# Fitting a helical minibinder to a polyketide cyclase

A phenylalanine lay among the strands of our target, a polyketide cyclase from Bacillales, with hydrophobic and charged neighbours around its ring. Facing it was an 89-residue minibinder.

The target: MATIRKEIVIKANAKHVWDAVSDIGAVHQRFVPGYTLDTRLDGDDRILFFPHGGVVRERIVSVDEGTHRLAYSVIEGSNPPLIHHHASFQVFAANDNESILVWITDFLPKHTEPEMRIRIDRASQVIKQTIENEVRKSNPIQEEK

The starting binder: SGLTIEQLIDALKDLVVLIMRNKNDKEEVRFYMKKFLKVLLDLKKKVEESGEKQYLPKLKMFIKYFANVRKAYGFDELKEAEKENFKGY

Co-folded model of the target and the binder:
């Protein structure tokens, strides 16, 4: 129960999904608009600003272009405090116009699992819609599908 | 001040980074929180005077951030200024 694995089906090619995932400074625009209001890069960290006044610092651990994998750790969060929070996003092609984005989150304390699952599920829907909308705007003719 | 709304927002984001870097030094956090308040009041004034409502979410977020840090560190001397200036936010 200290790990949540989420699979997000995204109607976009893997390269586009990876481009959005790996644009680490644009989280509030390309990934989870509305959940985050702004982003600030600080060395190896990205600072996320939330509507309730919370600020989260995420250490970017790895950006692997070859496997389309981003790994990060939440090293300072506002509420509730976590003693461990490591996560990854990895993009897999399902076909030319569909990808599976796998989000794995490892965390402690274990009792935070229900709240973490709610947050991950809600954020996953925003991620899906945001990336699919970006593709739709870029390729209006393909939108007919 | 002569700074634009976007420049004031950038300054507030910079001050958040400085507060986070100095989180274990209460007096440094106090120093930056006092600067944060001054910049935040300028931002509030410009957003209200310009009527640019697109900035209200970030203004409210920074007001809440200020309150969160004030409470976490027990900076009681900032409580009245917060109450007087951010009523309704």

That phenylalanine was the target's F49, and the binder met the surface around it mainly through helices 1 and 3. Every structure here, and every gain or loss in binding, came from computation, with no experiment to confirm it. We will compare each mutant with the reference, the best design up to that point, beginning with the starting binder.

## 1. K45R

In binder helix 2, K45, which had no lasting contact with the target, became arginine. Predicted binding was about the same, and the reference stayed. R45 found no steady partner either, so this exchange of positive side chains probably mattered little to the interface.

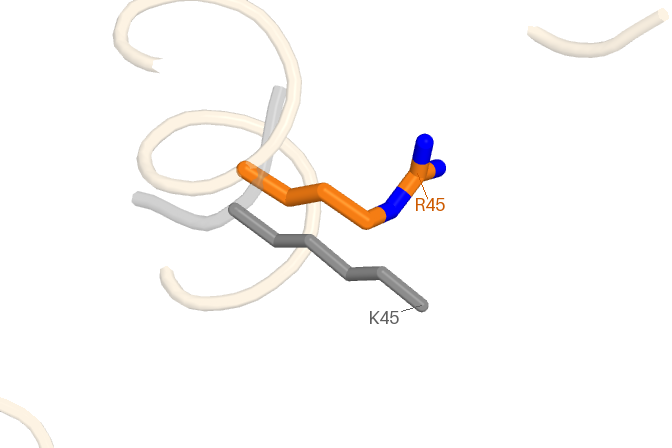
K45R, with the old side chain gray and the new one orange; target residues, blue in other close-ups, are too distant to appear. Dashes in these pictures mark polar contacts in a single prediction; the text goes by what most predictions agree on, which may be fewer bonds.

## 2. M61A

On helix 3, the binder's M61 rested against target L37 and F49, and this mutation shortened it to alanine. The mutant was a poorer predicted binder. A61 touched target P51 instead, and its methyl group was probably too short to cover the hydrophobic surface that methionine had reached.

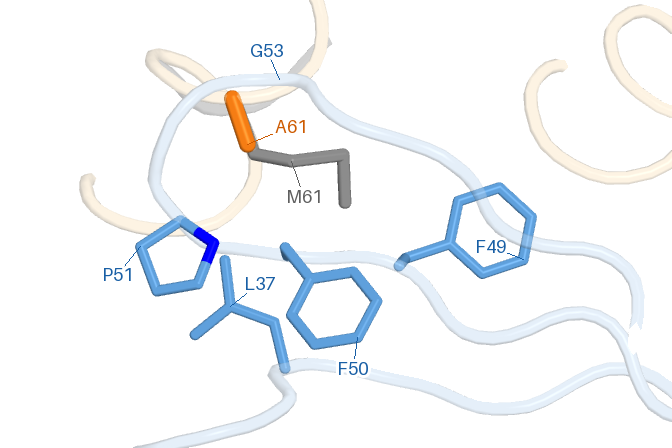
M61A beside target L37, F49, F50, P51 and G53.

## 3. K13N

Asparagine replaced the binder's K13, a helix 1 residue that lay against target F49 and formed a salt bridge with D38. This mutant was predicted to bind far worse. It could not be placed reliably on the target, so its contacts were unknown. Asparagine presumably lacked both the reach for the ring and the charge for the carboxylate.

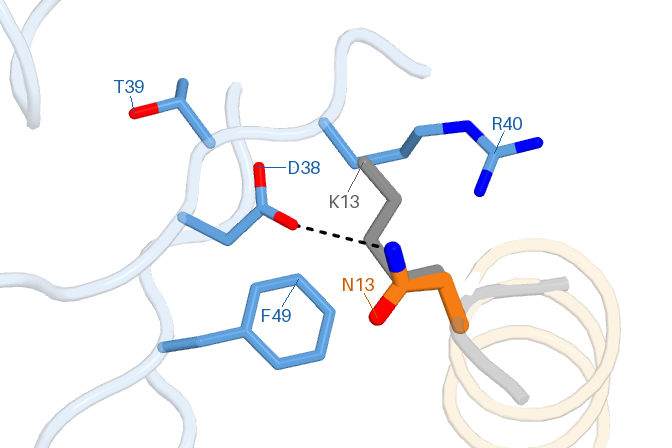
K13N with target D38, T39, R40 and F49.

## 4. V16L

A turn along the same helix, V16 nestled against target F49 and V55. Changing it to leucine gave a far poorer predicted binder, with no dependable bound arrangement. Both side chains are hydrophobic, so the likely trouble was fit: leucine is longer and branches farther from the backbone.

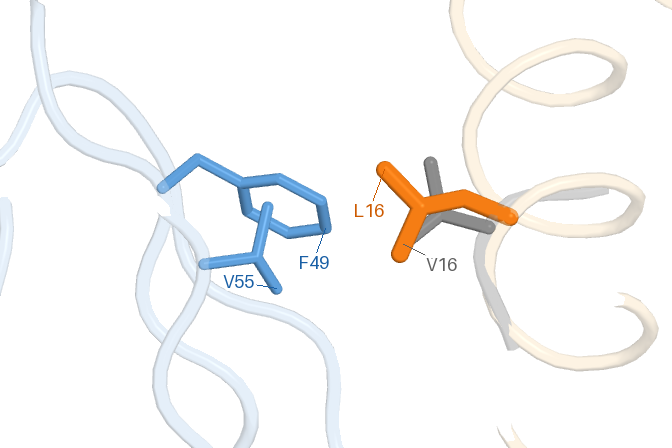
V16L with target F49 and V55.

## 5. D14W

The binder's D14, also on helix 1, formed a salt bridge with target R40 and was mutated to tryptophan. The mutant was predicted to bind worse, and its position on the target was uncertain. A bulky neutral ring cannot supply that charge pair, which may explain the loss.

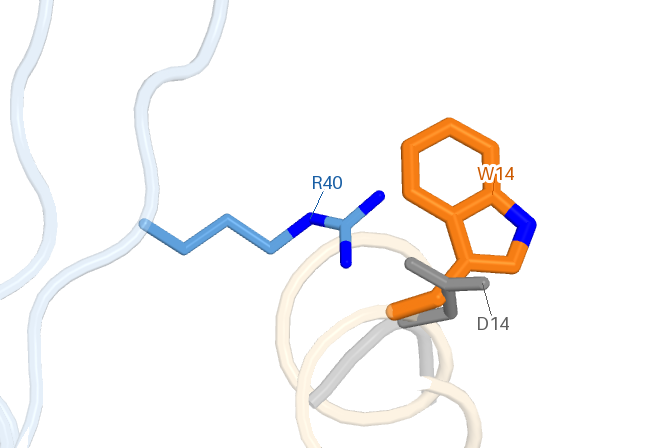
D14W near target R40.

## 6. P57S

Over on binder helix 3, P57 touched target L37 before serine took its place. Predicted binding was essentially unchanged, and the starting design remained the reference. S57 still met L37, suggesting that this contact did not require proline's ring.

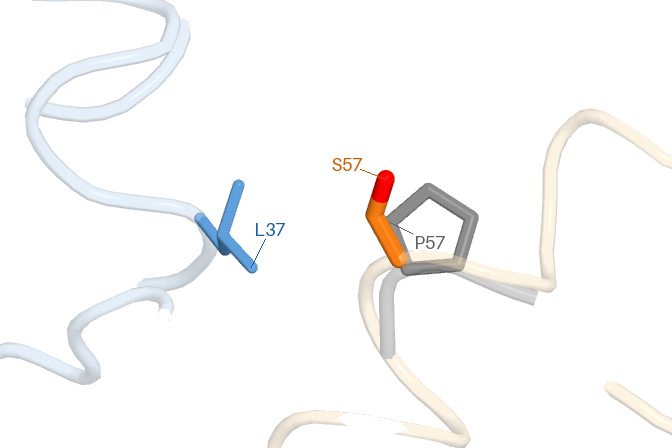
P57S beside target L37.

## 7. K64F

Farther along helix 3, K64 leaned on H52 in a target loop, and here it became phenylalanine. The result was a better predicted binder. F64 kept the H52 contact, while binder M61 gained one with target F50. A flat aromatic ring may have suited the histidine better than a flexible, charged chain did. K64F was carried forward in the new reference.

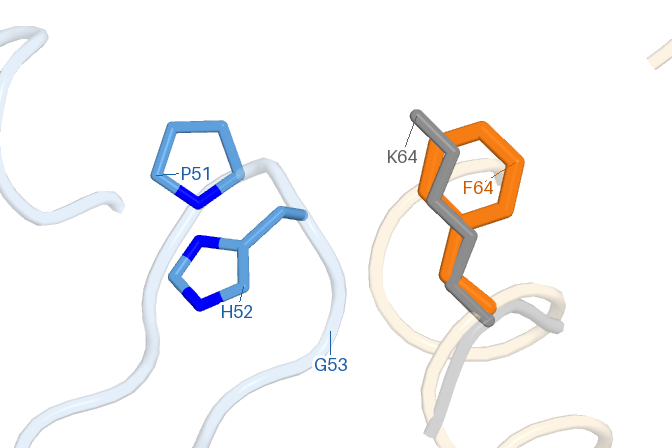
K64F with target P51, H52 and G53.

## 8. Y89Q

Y89, in the loop at the binder's C-terminus, had no steady partner on the target. With glutamine there, the mutant was predicted to bind worse than the K64F reference. Q89 made no lasting contact either, so the contacts did not explain this result.

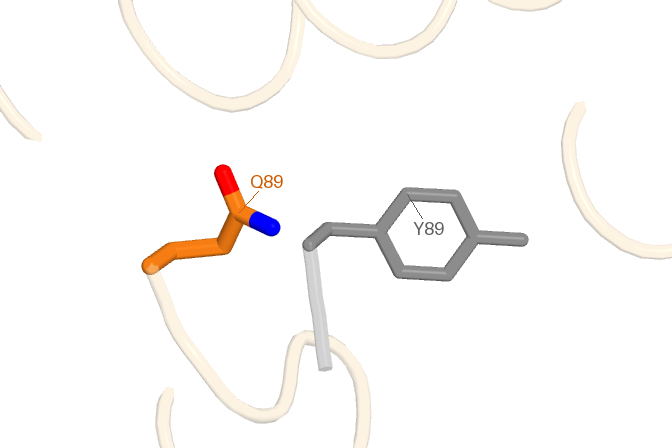
Y89Q, with the old binder overlaid on the new pose and no target residue near enough to draw.

## 9. Q7E

Glutamate replaced Q7, which sat on binder helix 1 without consistently touching the target. This made a poorer predicted binder, although E7 also lacked a steady partner. Extra negative charge might have been unwelcome near a site with several acidic residues, but no contact accounted for the change.

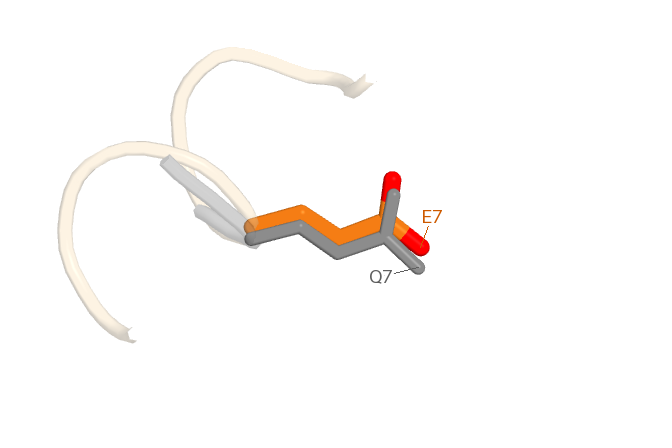
Q7E, with no target residue close enough to show.

## 10. K58E

In the reference, K58 on binder helix 3 lay against target L37 and D38, forming a salt bridge with the latter. Reversing its charge with glutamate produced a far poorer predicted binder. E58 still touched D38, bringing like charges together, and repulsion was the probable cause. Binder M61 also traded target F50 for P51.

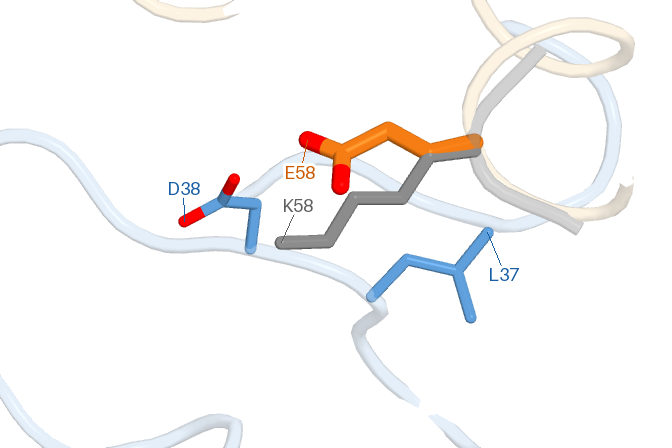
K58E beside target L37 and D38.

## 11. Y65G

The binder's Y65, on helix 3, covered target G53 and V55, and mutation to glycine removed its side chain. The mutant was predicted to bind worse. G65 only grazed G53, and its contact with V55 was gone. Lost packing was the likely reason, though glycine may also have loosened the helix.

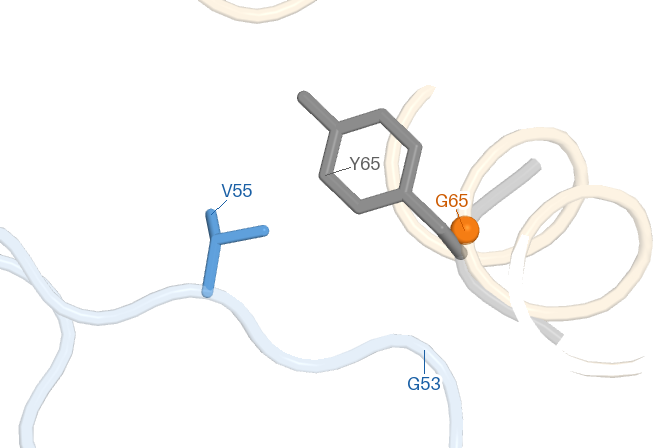
Y65G with target G53 and V55.

## 12. M61R

By now, binder M61 touched target L37, F49 and F50. Arginine in its place gave a much poorer predicted binder, for which no trustworthy complex emerged. Arginine has length and flexibility, but its charged tip was probably ill suited to those nonpolar neighbours.

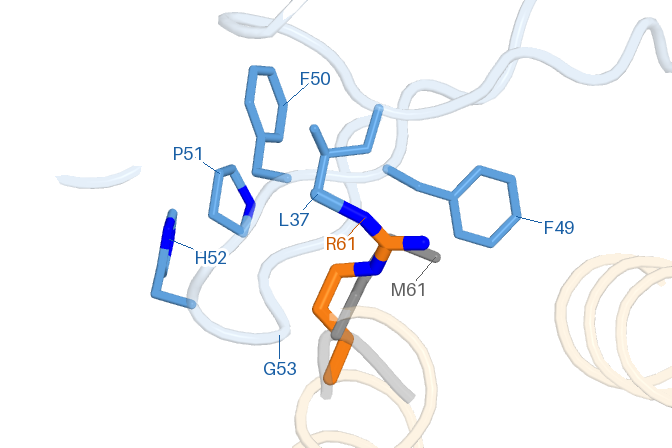
M61R among target L37, F49, F50, P51, H52 and G53.

## 13. F62L

Next door on helix 3, the binder's F62 met the ring of target F49 and was exchanged for leucine. This mutant was predicted to bind far worse. L62 held no steady contact with the target, and binder M61 switched from target F50 to P51. Hydrophobicity alone was apparently insufficient without the reach and flat shape of phenylalanine.

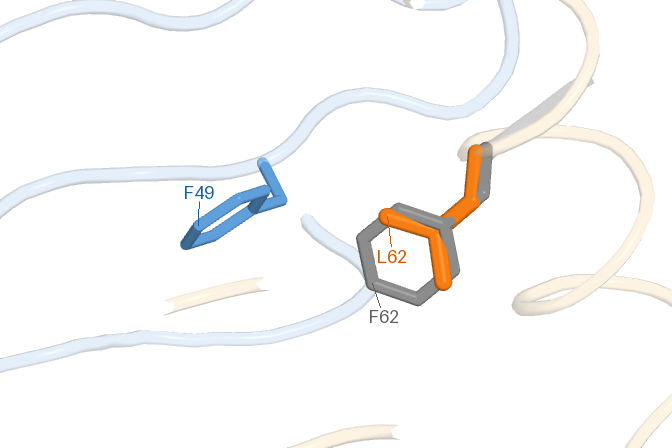
F62L near target F49.

## 14. K58R

Binder K58, with its contact to target L37 and its salt bridge to D38, this time became arginine. The mutant was a far better predicted binder. R58 preserved both interactions, and binder K13 gained a hydrogen bond to the backbone of target T39. Arginine's broad charged group may have engaged D38 more favorably and helped helix 1 settle. The reference now carried both K58R and K64F.

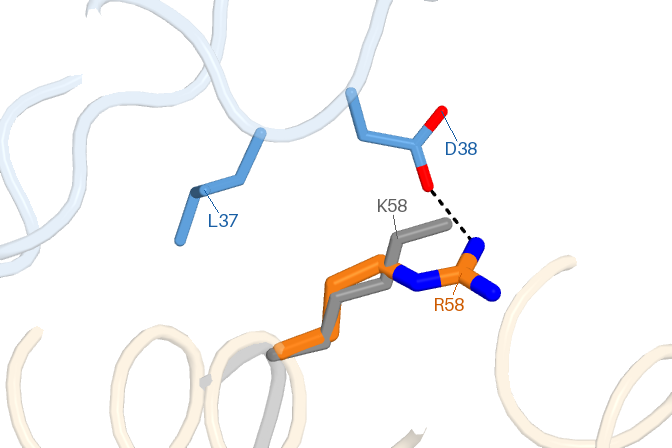
K58R beside target L37 and D38.

## 15. F64V

Valine replaced the binder's F64, the helix 3 ring resting on target H52. Against the new reference, the mutant was predicted to bind much worse. V64 touched both H52 and G53, but binder M61 lost target F50. Of the residues tried at 64, only phenylalanine came with that M61 contact, so its ring may have helped seat the helix.

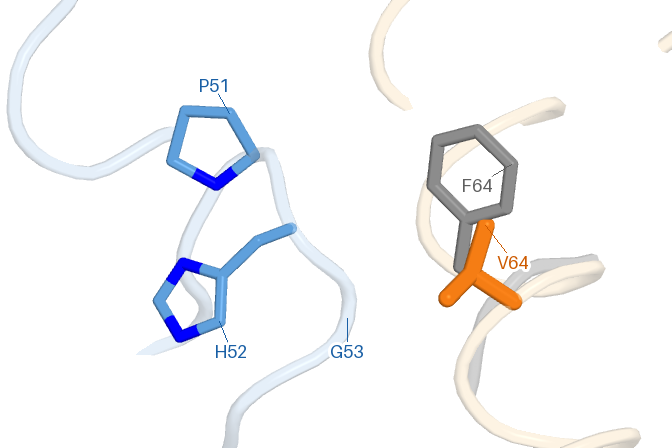
F64V with target P51, H52 and G53.

## 16. R58L

The binder's R58, lying against target L37 and paired with D38, was mutated to leucine. A far poorer predicted binder resulted. L58 merely brushed those residues, and the salt bridge vanished. Binder K13 lost its hydrogen bond to target T39, while binder M61 and Y65 parted from target F50 and G53, respectively.

New contacts, from binder P57 to target L37 and binder M61 to target G53, evidently did not compensate. Taken with lysine and glutamate, this suggested that position 58 needed a positive charge.

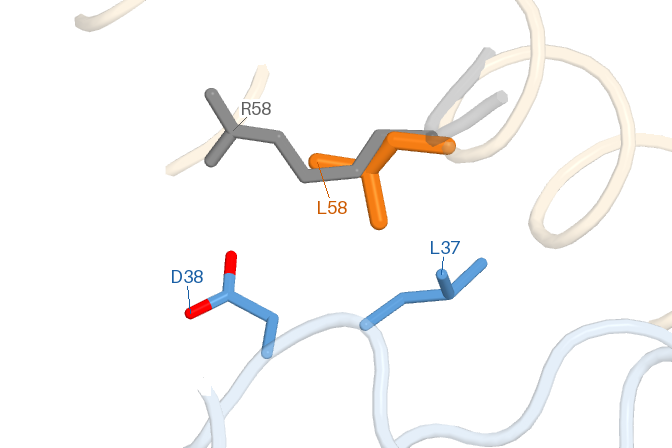
R58L beside target L37 and D38.

## 17. M61W

Tryptophan took the place of binder M61, amid target L37, F49 and F50. The mutant was predicted to bind far worse, and how it would sit remained unresolved. The rigid double ring was probably too large. With alanine apparently too short and arginine too polar, methionine seemed to offer a useful balance of size, flexibility and hydrophobicity.

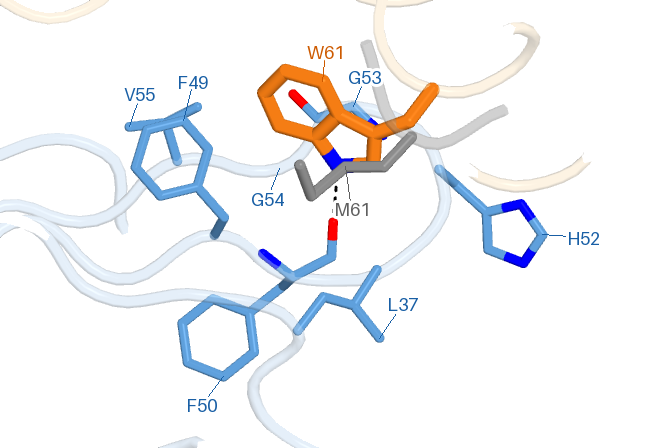
M61W among target L37, F49, F50, H52, G53, G54 and V55.

## What this target wants from a binder

The best design combined K58R and K64F. It was predicted to bind far better than the start, with a confidently modelled interface.

Its sequence: SGLTIEQLIDALKDLVVLIMRNKNDKEEVRFYMKKFLKVLLDLKKKVEESGEKQYLPRLKMFIFYFANVRKAYGFDELKEAEKENFKGY

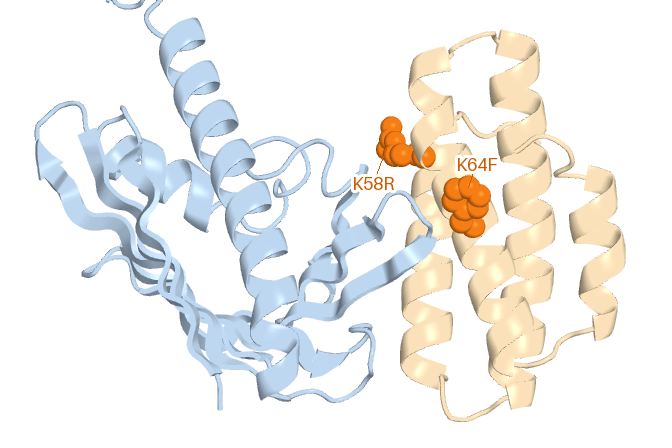
The whole final complex, with the target pale blue, the binder pale orange, and the changed side chains R58 and F64 as orange spheres.

The predictions favored a closely fitted hydrophobic centre around target F49: a compact valine at binder position 16, a flexible methionine at 61 and a phenylalanine at 62. Beside these, they favored aromatic rings at 64, against target H52, and at 65, over target G53 and V55.

Around that centre, they favored complementary charges. Target D38 was best served by long, positive side chains, lysine at binder position 13 and arginine at 58, and target R40 by aspartate at 14. Binder M20 also touched target I47, V55 and E76, while binder R21 and K23 formed salt bridges with target D42 and E76, but those positions were never varied.

The changes to avoid, by these predictions, were a negative or neutral residue facing target D38, charge or extra bulk in the hydrophobic centre, and smaller replacements for its methionine or the interface rings. Binder positions 45 and 57 tolerated the mutations tried, whereas 7 and 89 did not, so even a residue with no steady target contact was not necessarily free to change.